Target, a DUF1476 domain-containing protein from Yoonia: MNTLEERERAFEAKFAHDQEMQFNAIARRNHLLGEWAAALLDKNISETAAYADEIVKVGTAARDDSVILQKLAADLGPRVDGATLHAQMTTLLQEAKAQVLREC

Starting nanobody (VHH), numbered sequentially rather than by an antibody scheme: QVQLQESGGGVVGPGGSLRLACAFSGRTSGSGVIAWFRQTPGEERDFVAAILWINGLTSYGDFVEGRFTITRDNAKNTVNLQMNFLKPEDTADYYCAALVIDSPGRFHLYWGQGTQVTVSS

Computed backbone of the complex, before any changes:
């Protein structure tokens, strides 16, 4: 009965203090974000993989969301506004956290 | 498979310096992102620094406050962590890790065995 709420609470507590898990979630978020952006840029499968890998490499090494935001804004241009981009980063971080948790 | 070996740990007084090295080998389709983490007993690993091998882009954990510098050495296939102005709270096991991308959407951290840094008062 209370196991789902207990798991969510435990995950939130662990995530807040586990910088390895945060690092992994950021890398995963950056991959998802790259795939999303590549779709808006009409990239094919091969180009999407290369673009997403680049977003992962740069974003995860920099560990600074402004670096990724600047690159995505430059690449996407008028296709998205800043509010949409920030919202997508937040949404995909939540998805990335869920994926990392399932892989544990 | 990537293989990682840390070295350079030891005992130093407060304000001292140590230089850690992470030697890596093995072919990888990995990202080229190499990182340092540290861990004290009973605690989670803390992020120390990361570097992107291809262009030298770096980042640091907040606690570093300009005291540590991560660099690469292409000739030796190493990533180094220069640690200056060491404090007792820097005492920890220091781990090198490589972010490996096996295929699109499949990546994980490979870890070394760690090297101990002790800053005694």
């Amino acid at each position: 009965m209370n196991t789902l709420e207990e798991r969510e609470r435990a995950f939130e507590a662990k995530f807040a203090h586990d910088q390895e898990m945060q690092f992994n979630a950021i890398a995963r978020r950056n991959h998802l974000l790259g795939e999303w952006a590549a779709a808006l840029l009409d990239k094919n499968i091969s180009e999407t993989a290369a673009y997403a890998d680049e977003i992962v490499k740069v974003g995860t090494a920099a560990r600074d969301d402004s670096v990724i935001l600047q690159k995505l804004a430059a690449d996407l241009g008028p296709r998205v506004d800043g509010a949409t981009l920030h919202a997508q980063m937040t949404t995909l971080l939540q998805e990335a956290k869920a994926q990392v948790l399932r892989e544990c | 498979q990537v293989q990682l070996q840390e070295s350079g740990g030891g005992v130093v007084g407060p304000g001292g310096s140590l230089r850690l090295a992470c030697a890596f080998s093995g072919r990888t389709s990995g990202s080229g992102v190499i990182a340092w983490f540290r861990q004290t007993p009973g605690e989670e690993r803390d992020f120390v620094a990361a570097i992107l091998w291809i262009n030298g882009l770096t980042s640091y954990g907040d606690f570093v406050e300009g005291r540590f510098t991560i660099t690469r050495d292409n000739a030796k296939n190493t990533v180094n962590l220069q640690m200056n102005f060491l404090k007792p709270e820097d005492t920890a096991d220091y781990y090198c890790a490589a972010l490996v991308i096996d295929s699109p959407g499949r990546f994980h951290l490979y870890w070394g065995q760690g090297t101990q840094v002790t800053v005694s008062s």

The site was mostly helical. The binder's framework lay against target K14, D18, Q19, E20 and F23. CDR1 and CDR2 covered target K57, V58, A61 and A62, while CDR3 reached A27, R28, H31, A49, D53 and T60. Every structure and outcome here was predicted, with no affinity measurement behind it. Each candidate was compared with the parent, the best design up to that point.

## Candidate 1

S59T, in CDR2, was strongly disfavored by the calculation. Serine had hydrogen-bonded to the backbone of target A61 and rested against A62; with threonine, no reliable pose emerged. Threonine keeps the hydroxyl but adds a methyl branch, which may not fit so close to the target's backbone.

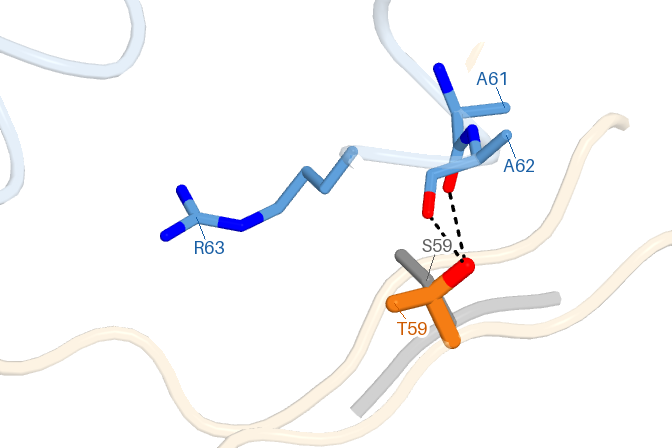
S59T beside target A61, A62 and R63, with the old side chain gray, the new one orange and the target blue. The close-ups each come from a single predicted structure, whose polar contacts are dashed; the description keeps to bonds found in a majority of the models.

## Candidate 2

H108Y, in CDR3, left the modelled interaction essentially unchanged. Neither ring touched the target consistently, which probably explains the tolerance. Binder S31 and I101 gained contacts with target K57, but the parent stayed.

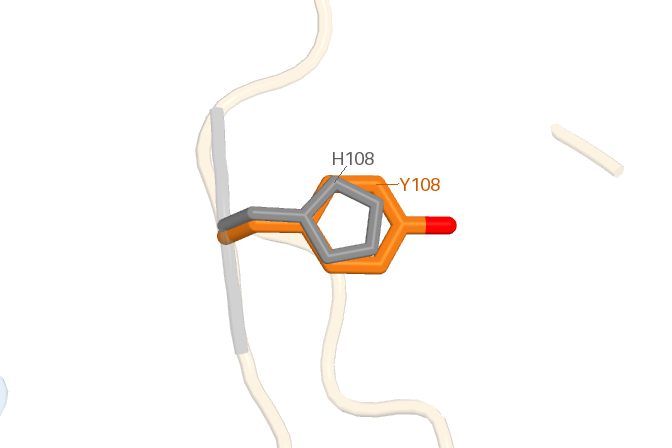
H108Y, with no target residue near enough to draw.

## Candidate 3

A50D and L57F in CDR2, with I101F and F107D in CDR3, were predicted to impair binding. The nanobody settled in a different pose. Its D50 paired with target R102, F101 lay against Q94 and K97, and D107 bonded to Q22 and K97, while F57 had no steady partner. Even new salt bridges apparently did not compensate for the original fit.

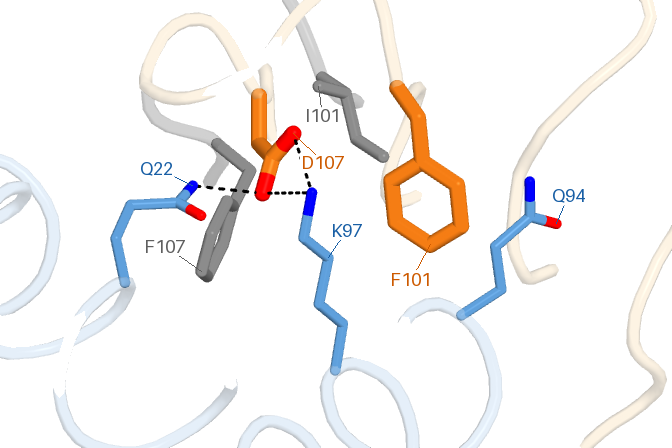
F107D and I101F near target Q22, Q94 and K97, with the parent laid onto the candidate's pose.

## Candidate 4

With L52P, G105W, F107R and L109T, the modelled interaction got much weaker, and the binder could not be placed with confidence. In the parent, L52 had covered target K57 and V58, F107 had met A27, R28 and H31, and L109 had touched F23. Losing these hydrophobic side chains together was a plausible cause, though no single swap could be blamed.

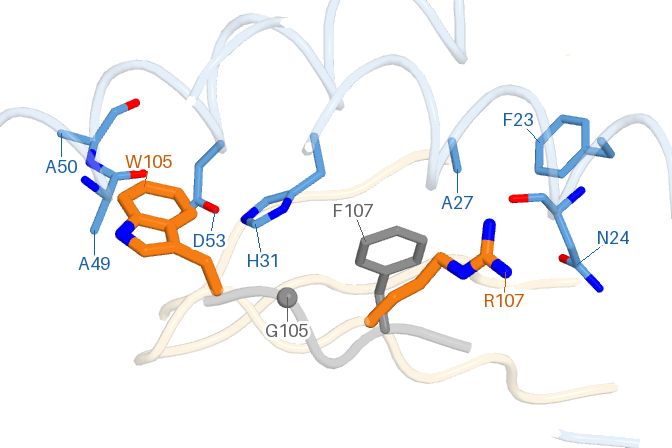
F107R and G105W on the parent's pose, near target F23, A27, H31 and D53.

## Candidate 5

The calculation heavily disfavored S31G, G105E, F107R and L109F, returning no dependable complex. The CDR1 swap removed a side chain that had touched target K57. Arginine at binder 107 may have been repelled by target R28, but the accompanying swaps left that untested.

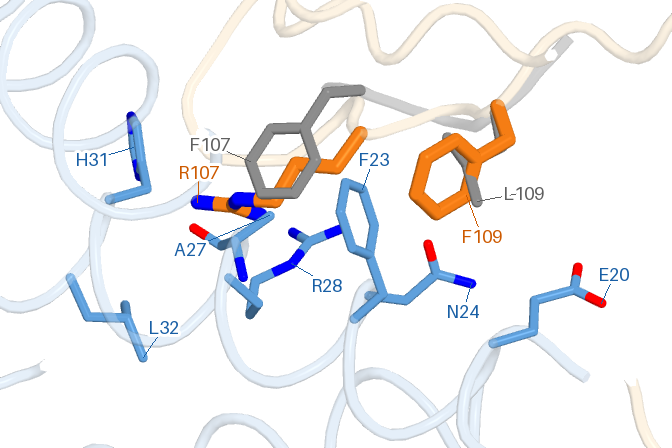
F107R and L109F on the parent's pose, near target F23, A27, R28 and H31.

## Candidate 6

L99R alone, in CDR3, was predicted to impair binding severely. Leucine had packed against target T60, whereas the arginine version found no convincing pose. A long, charged side chain probably suited this spot poorly, since burying a charge is costly without a partner.

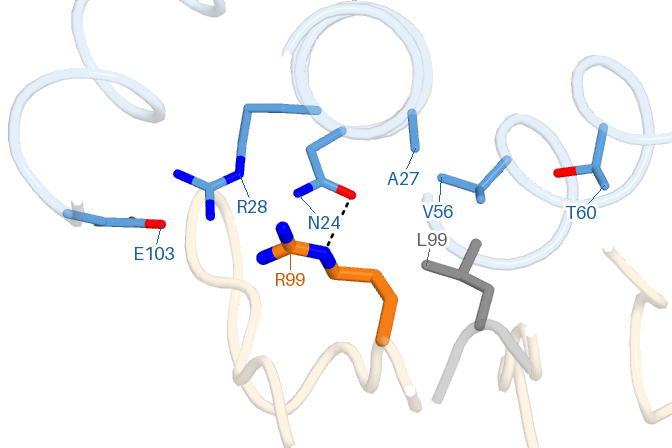
L99R among target A27, R28, V56 and T60.

## Candidate 7

S31G, A50I, F107D and L109Q together made the modelled interaction far weaker, leaving its geometry uncertain. Binder A50, which had only grazed target A61, grew bulkier, and the hydrophobic partners of target A27 and F23 became polar. Either crowding or lost packing could have contributed.

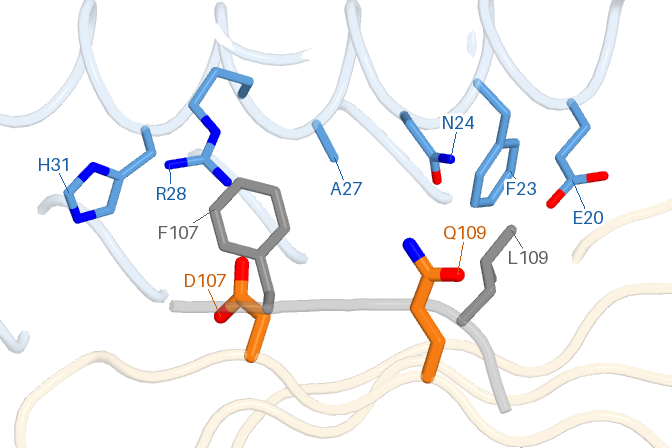
F107D and L109Q on the parent's pose, near target F23, A27, R28 and H31.

## Candidate 8

S31L, L52I, L57Y and F107M were sharply disfavored by the calculation, and no pose could be trusted. The original residues had touched target K57, V58, A62 and the surface around A27. All the replacements offered nonpolar surface, which suggested that shape mattered as well as hydrophobicity.

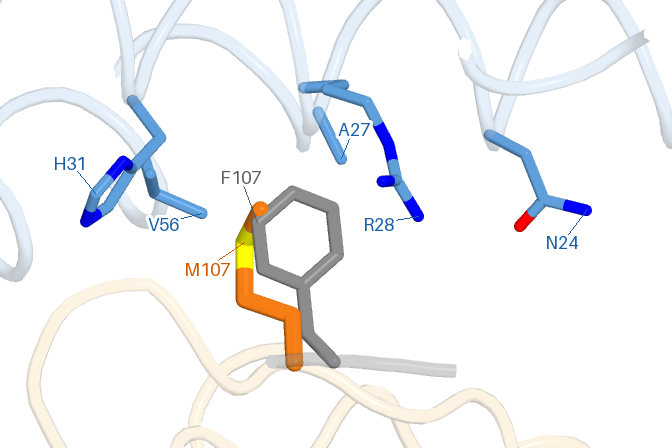
F107M near target A27, R28, H31 and V56.

## Candidate 9

Predicted binding suffered greatly with S31N, G32A, L57E and P104G, which gave no settled arrangement. Binder L57 had covered the nonpolar target V58 and A62, unlikely partners for glutamate. Replacing P104, which had touched target A49, may also have loosened CDR3.

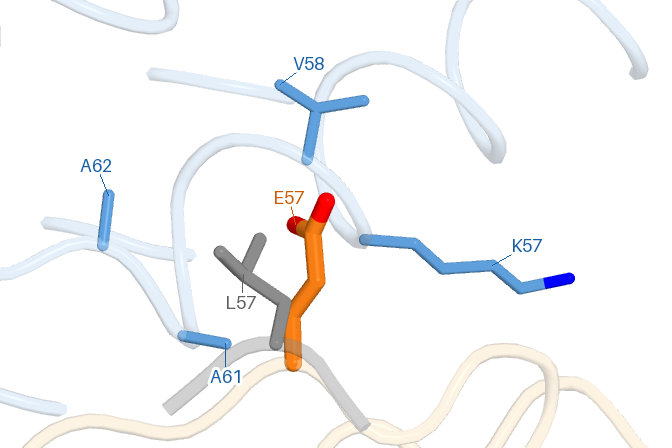
L57E beside target K57, V58, A61 and A62.

## Candidate 10

L57T, S59G, G105L and F107M weakened the modelled interaction. Binder G59 bonded to target A61 through its backbone, M107 kept phenylalanine's partners, and L105 only brushed the target. However, T57 reached target A62 without V58, binder L52 also lost V58, and the salt bridge from binder R45 to target E20 disappeared. Those losses may have outweighed what was kept.

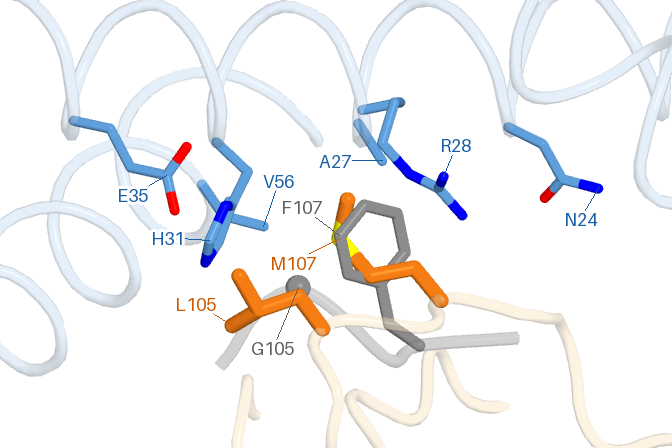
F107M and G105L near target A27, R28, H31 and E35.

## Candidate 11

On its own, L57G was predicted to impair binding greatly, and no credible pose remained. Glycine removed the side chain that had lain over target V58 and A62 and added flexibility to CDR2. Either effect could explain the loss.

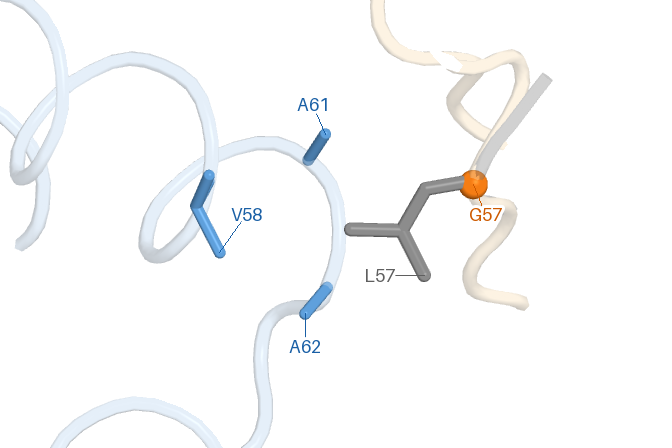
L57G on the parent's pose, beside target V58, A61 and A62.

## Candidate 12

The modelled interaction became much weaker with A35G, in CDR1, and the docking was no longer reliable. Alanine's methyl had packed against target F23, as had binder F37, F47 and L109. Removing it may have opened a cavity in that hydrophobic cluster or destabilized the binder's strand.

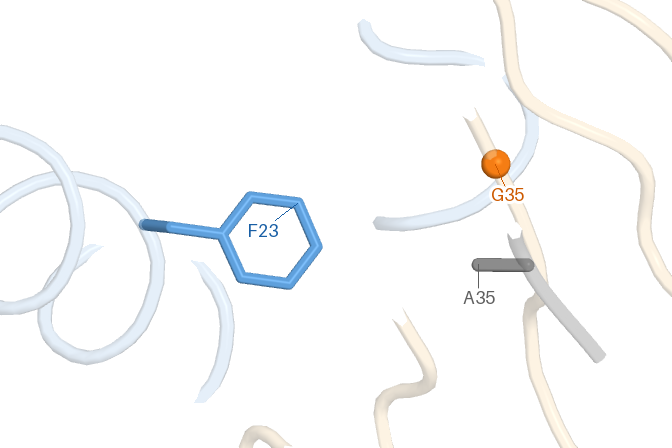
A35G beside target F23.

## Candidate 13

F107P was strongly favored by the calculation and became the parent. Proline touched the same target residues as phenylalanine: A27, R28 and H31. Binder S59 gained target R63, and binder R106 packed against R28 despite their like charges, while P104 lost target A49. The contacts alone did not explain so large a gain; the compact, rigid ring may have held CDR3 in a better-fitting shape.

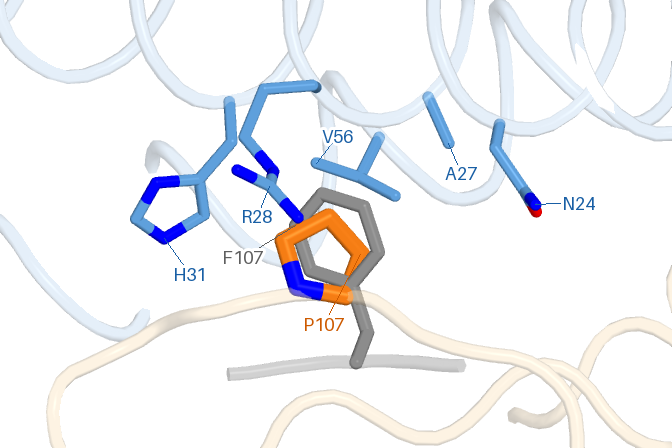
F107P near target A27, R28, H31 and V56.

## Candidate 14

L109K, in CDR3, was predicted to impair binding drastically. Leucine had leaned on target F23, and with lysine the complex had no well-defined pose. Although target E20 lay nearby, this position appeared to need nonpolar packing more than a positive charge.

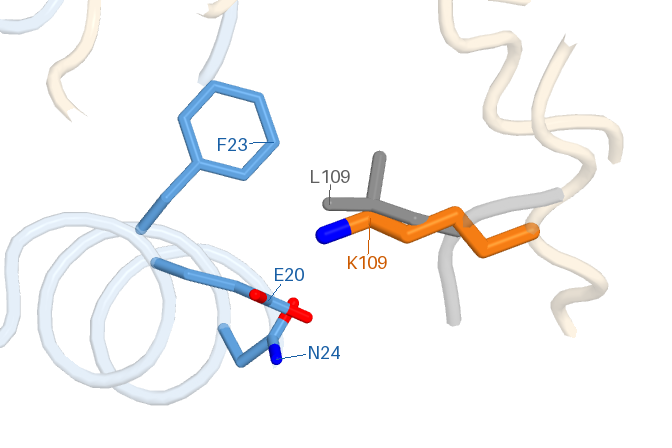
L109K on the parent's pose, near target E20, F23 and N24.

## Candidate 15

With S59Y, L99W, P107D and L109I, the modelled interaction got weaker and the pose shifted. Binder Y59 left target A61 for A98 and R102, W99 spread over a patch including M21 and L101, I109 met M21, and D107 paired with K97. The larger rings may not have fitted the original site, and their new packing brought no net benefit.

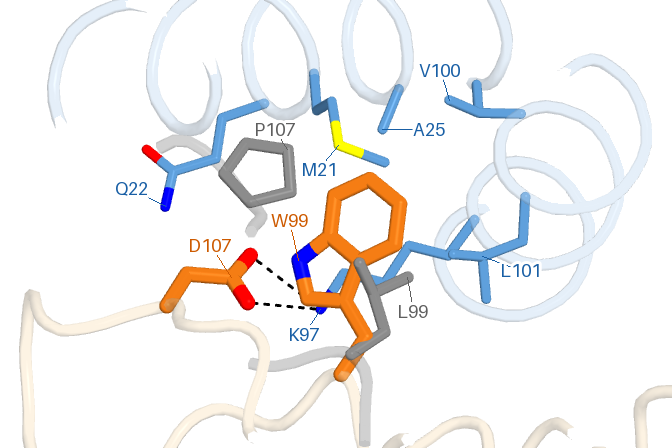
L99W and P107D near target M21, Q22, K97 and L101, with the parent laid onto the candidate's pose.

## Candidate 16

S29D and S31N in CDR1, with G105H and H108Y in CDR3, were predicted to improve binding, and all were carried forward. The swapped residues themselves touched little. Positions 29 and 108 had no steady contact, and positions 31 and 105 traded hydrogen bonds to target K57 and H31, respectively, for glancing contacts.

The gains lay elsewhere: binder R45 packed on target E20, I101 reached K57, and S103 hydrogen-bonded to H31. The benefit was therefore probably indirect, and no swap could be singled out.

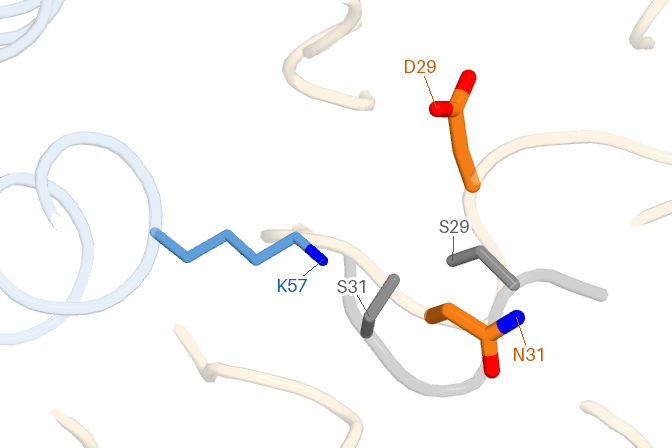
S31N and S29D, with target K57.

## Candidate 17

L52Y, in CDR2, was neither favored nor disfavored to any clear degree, so the parent was retained. Tyrosine kept leucine's contacts with target K57 and V58 and added a hydrogen bond to E54. Binder L57 regained target V58, but R45 lost its packing on E20. More contacts did not mean stronger predicted binding.

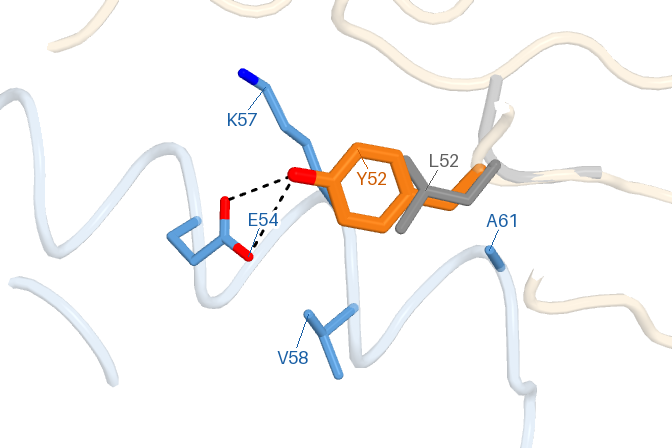
L52Y beside target E54, K57, V58 and A61.

## Candidate 18

S59W, D102Y, P104H and R106W left the modelled interaction far weaker, with no trustworthy pose. Binder D102 and P104 had only skimmed the target, but R106 had formed a salt bridge with target E103, and S59 had bonded to the A61 backbone. Losing those bonds or crowding in the new rings could have been responsible.

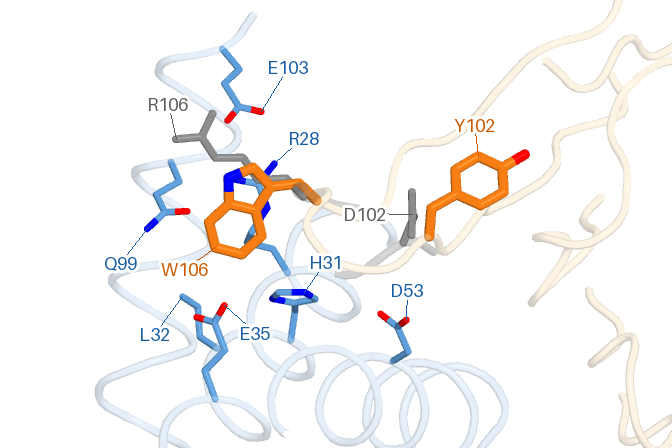
R106W and D102Y near target R28, H31, D53 and E103.

## What the predictions favor

The best design was candidate 16, carrying S29D, S31N, G105H, F107P and H108Y. Its interface was confidently modelled, and its predicted binding was far better than the start's.

Final sequence: QVQLQESGGGVVGPGGSLRLACAFSGRTDGNGVIAWFRQTPGEERDFVAAILWINGLTSYGDFVEGRFTITRDNAKNTVNLQMNFLKPEDTADYYCAALVIDSPHRPYLYWGQGTQVTVSS

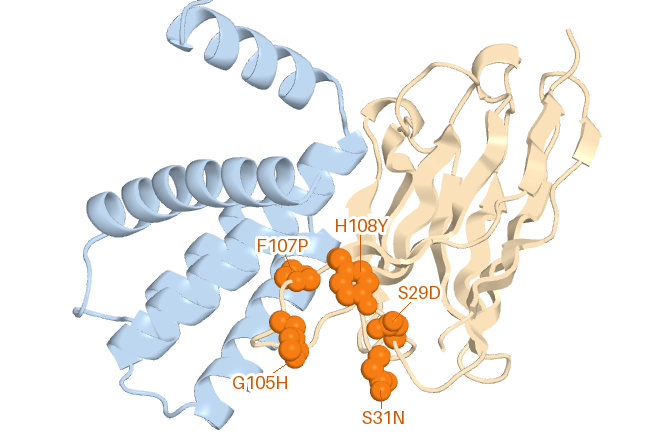
The final complex, with the target pale blue, the binder pale orange and side chains changed from the start as orange spheres.

The predictions favored a hydrophobic cluster around target F23, made by binder A35, F37, F47 and L109. Beside it, binder E44 and R45 formed salt bridges with target K14 and E20, though neither was varied. CDR2 did best with a small serine at 59 against the target A61 backbone and leucine at 57 over A62, while position 52 accepted leucine or tyrosine.

In CDR3, the calculation favored leucine at 99 against target A27 and T60 and, most clearly, proline at 107 against A27, H31 and V56. Binder I101 added packing around target V56, and S103 and R106 supplied polar links to target H31, D53 and E103.

The clearest things to avoid, by these predictions, were positive charges at binder 99 or 109, glycine at 35 or 57, and even one added methyl at 59.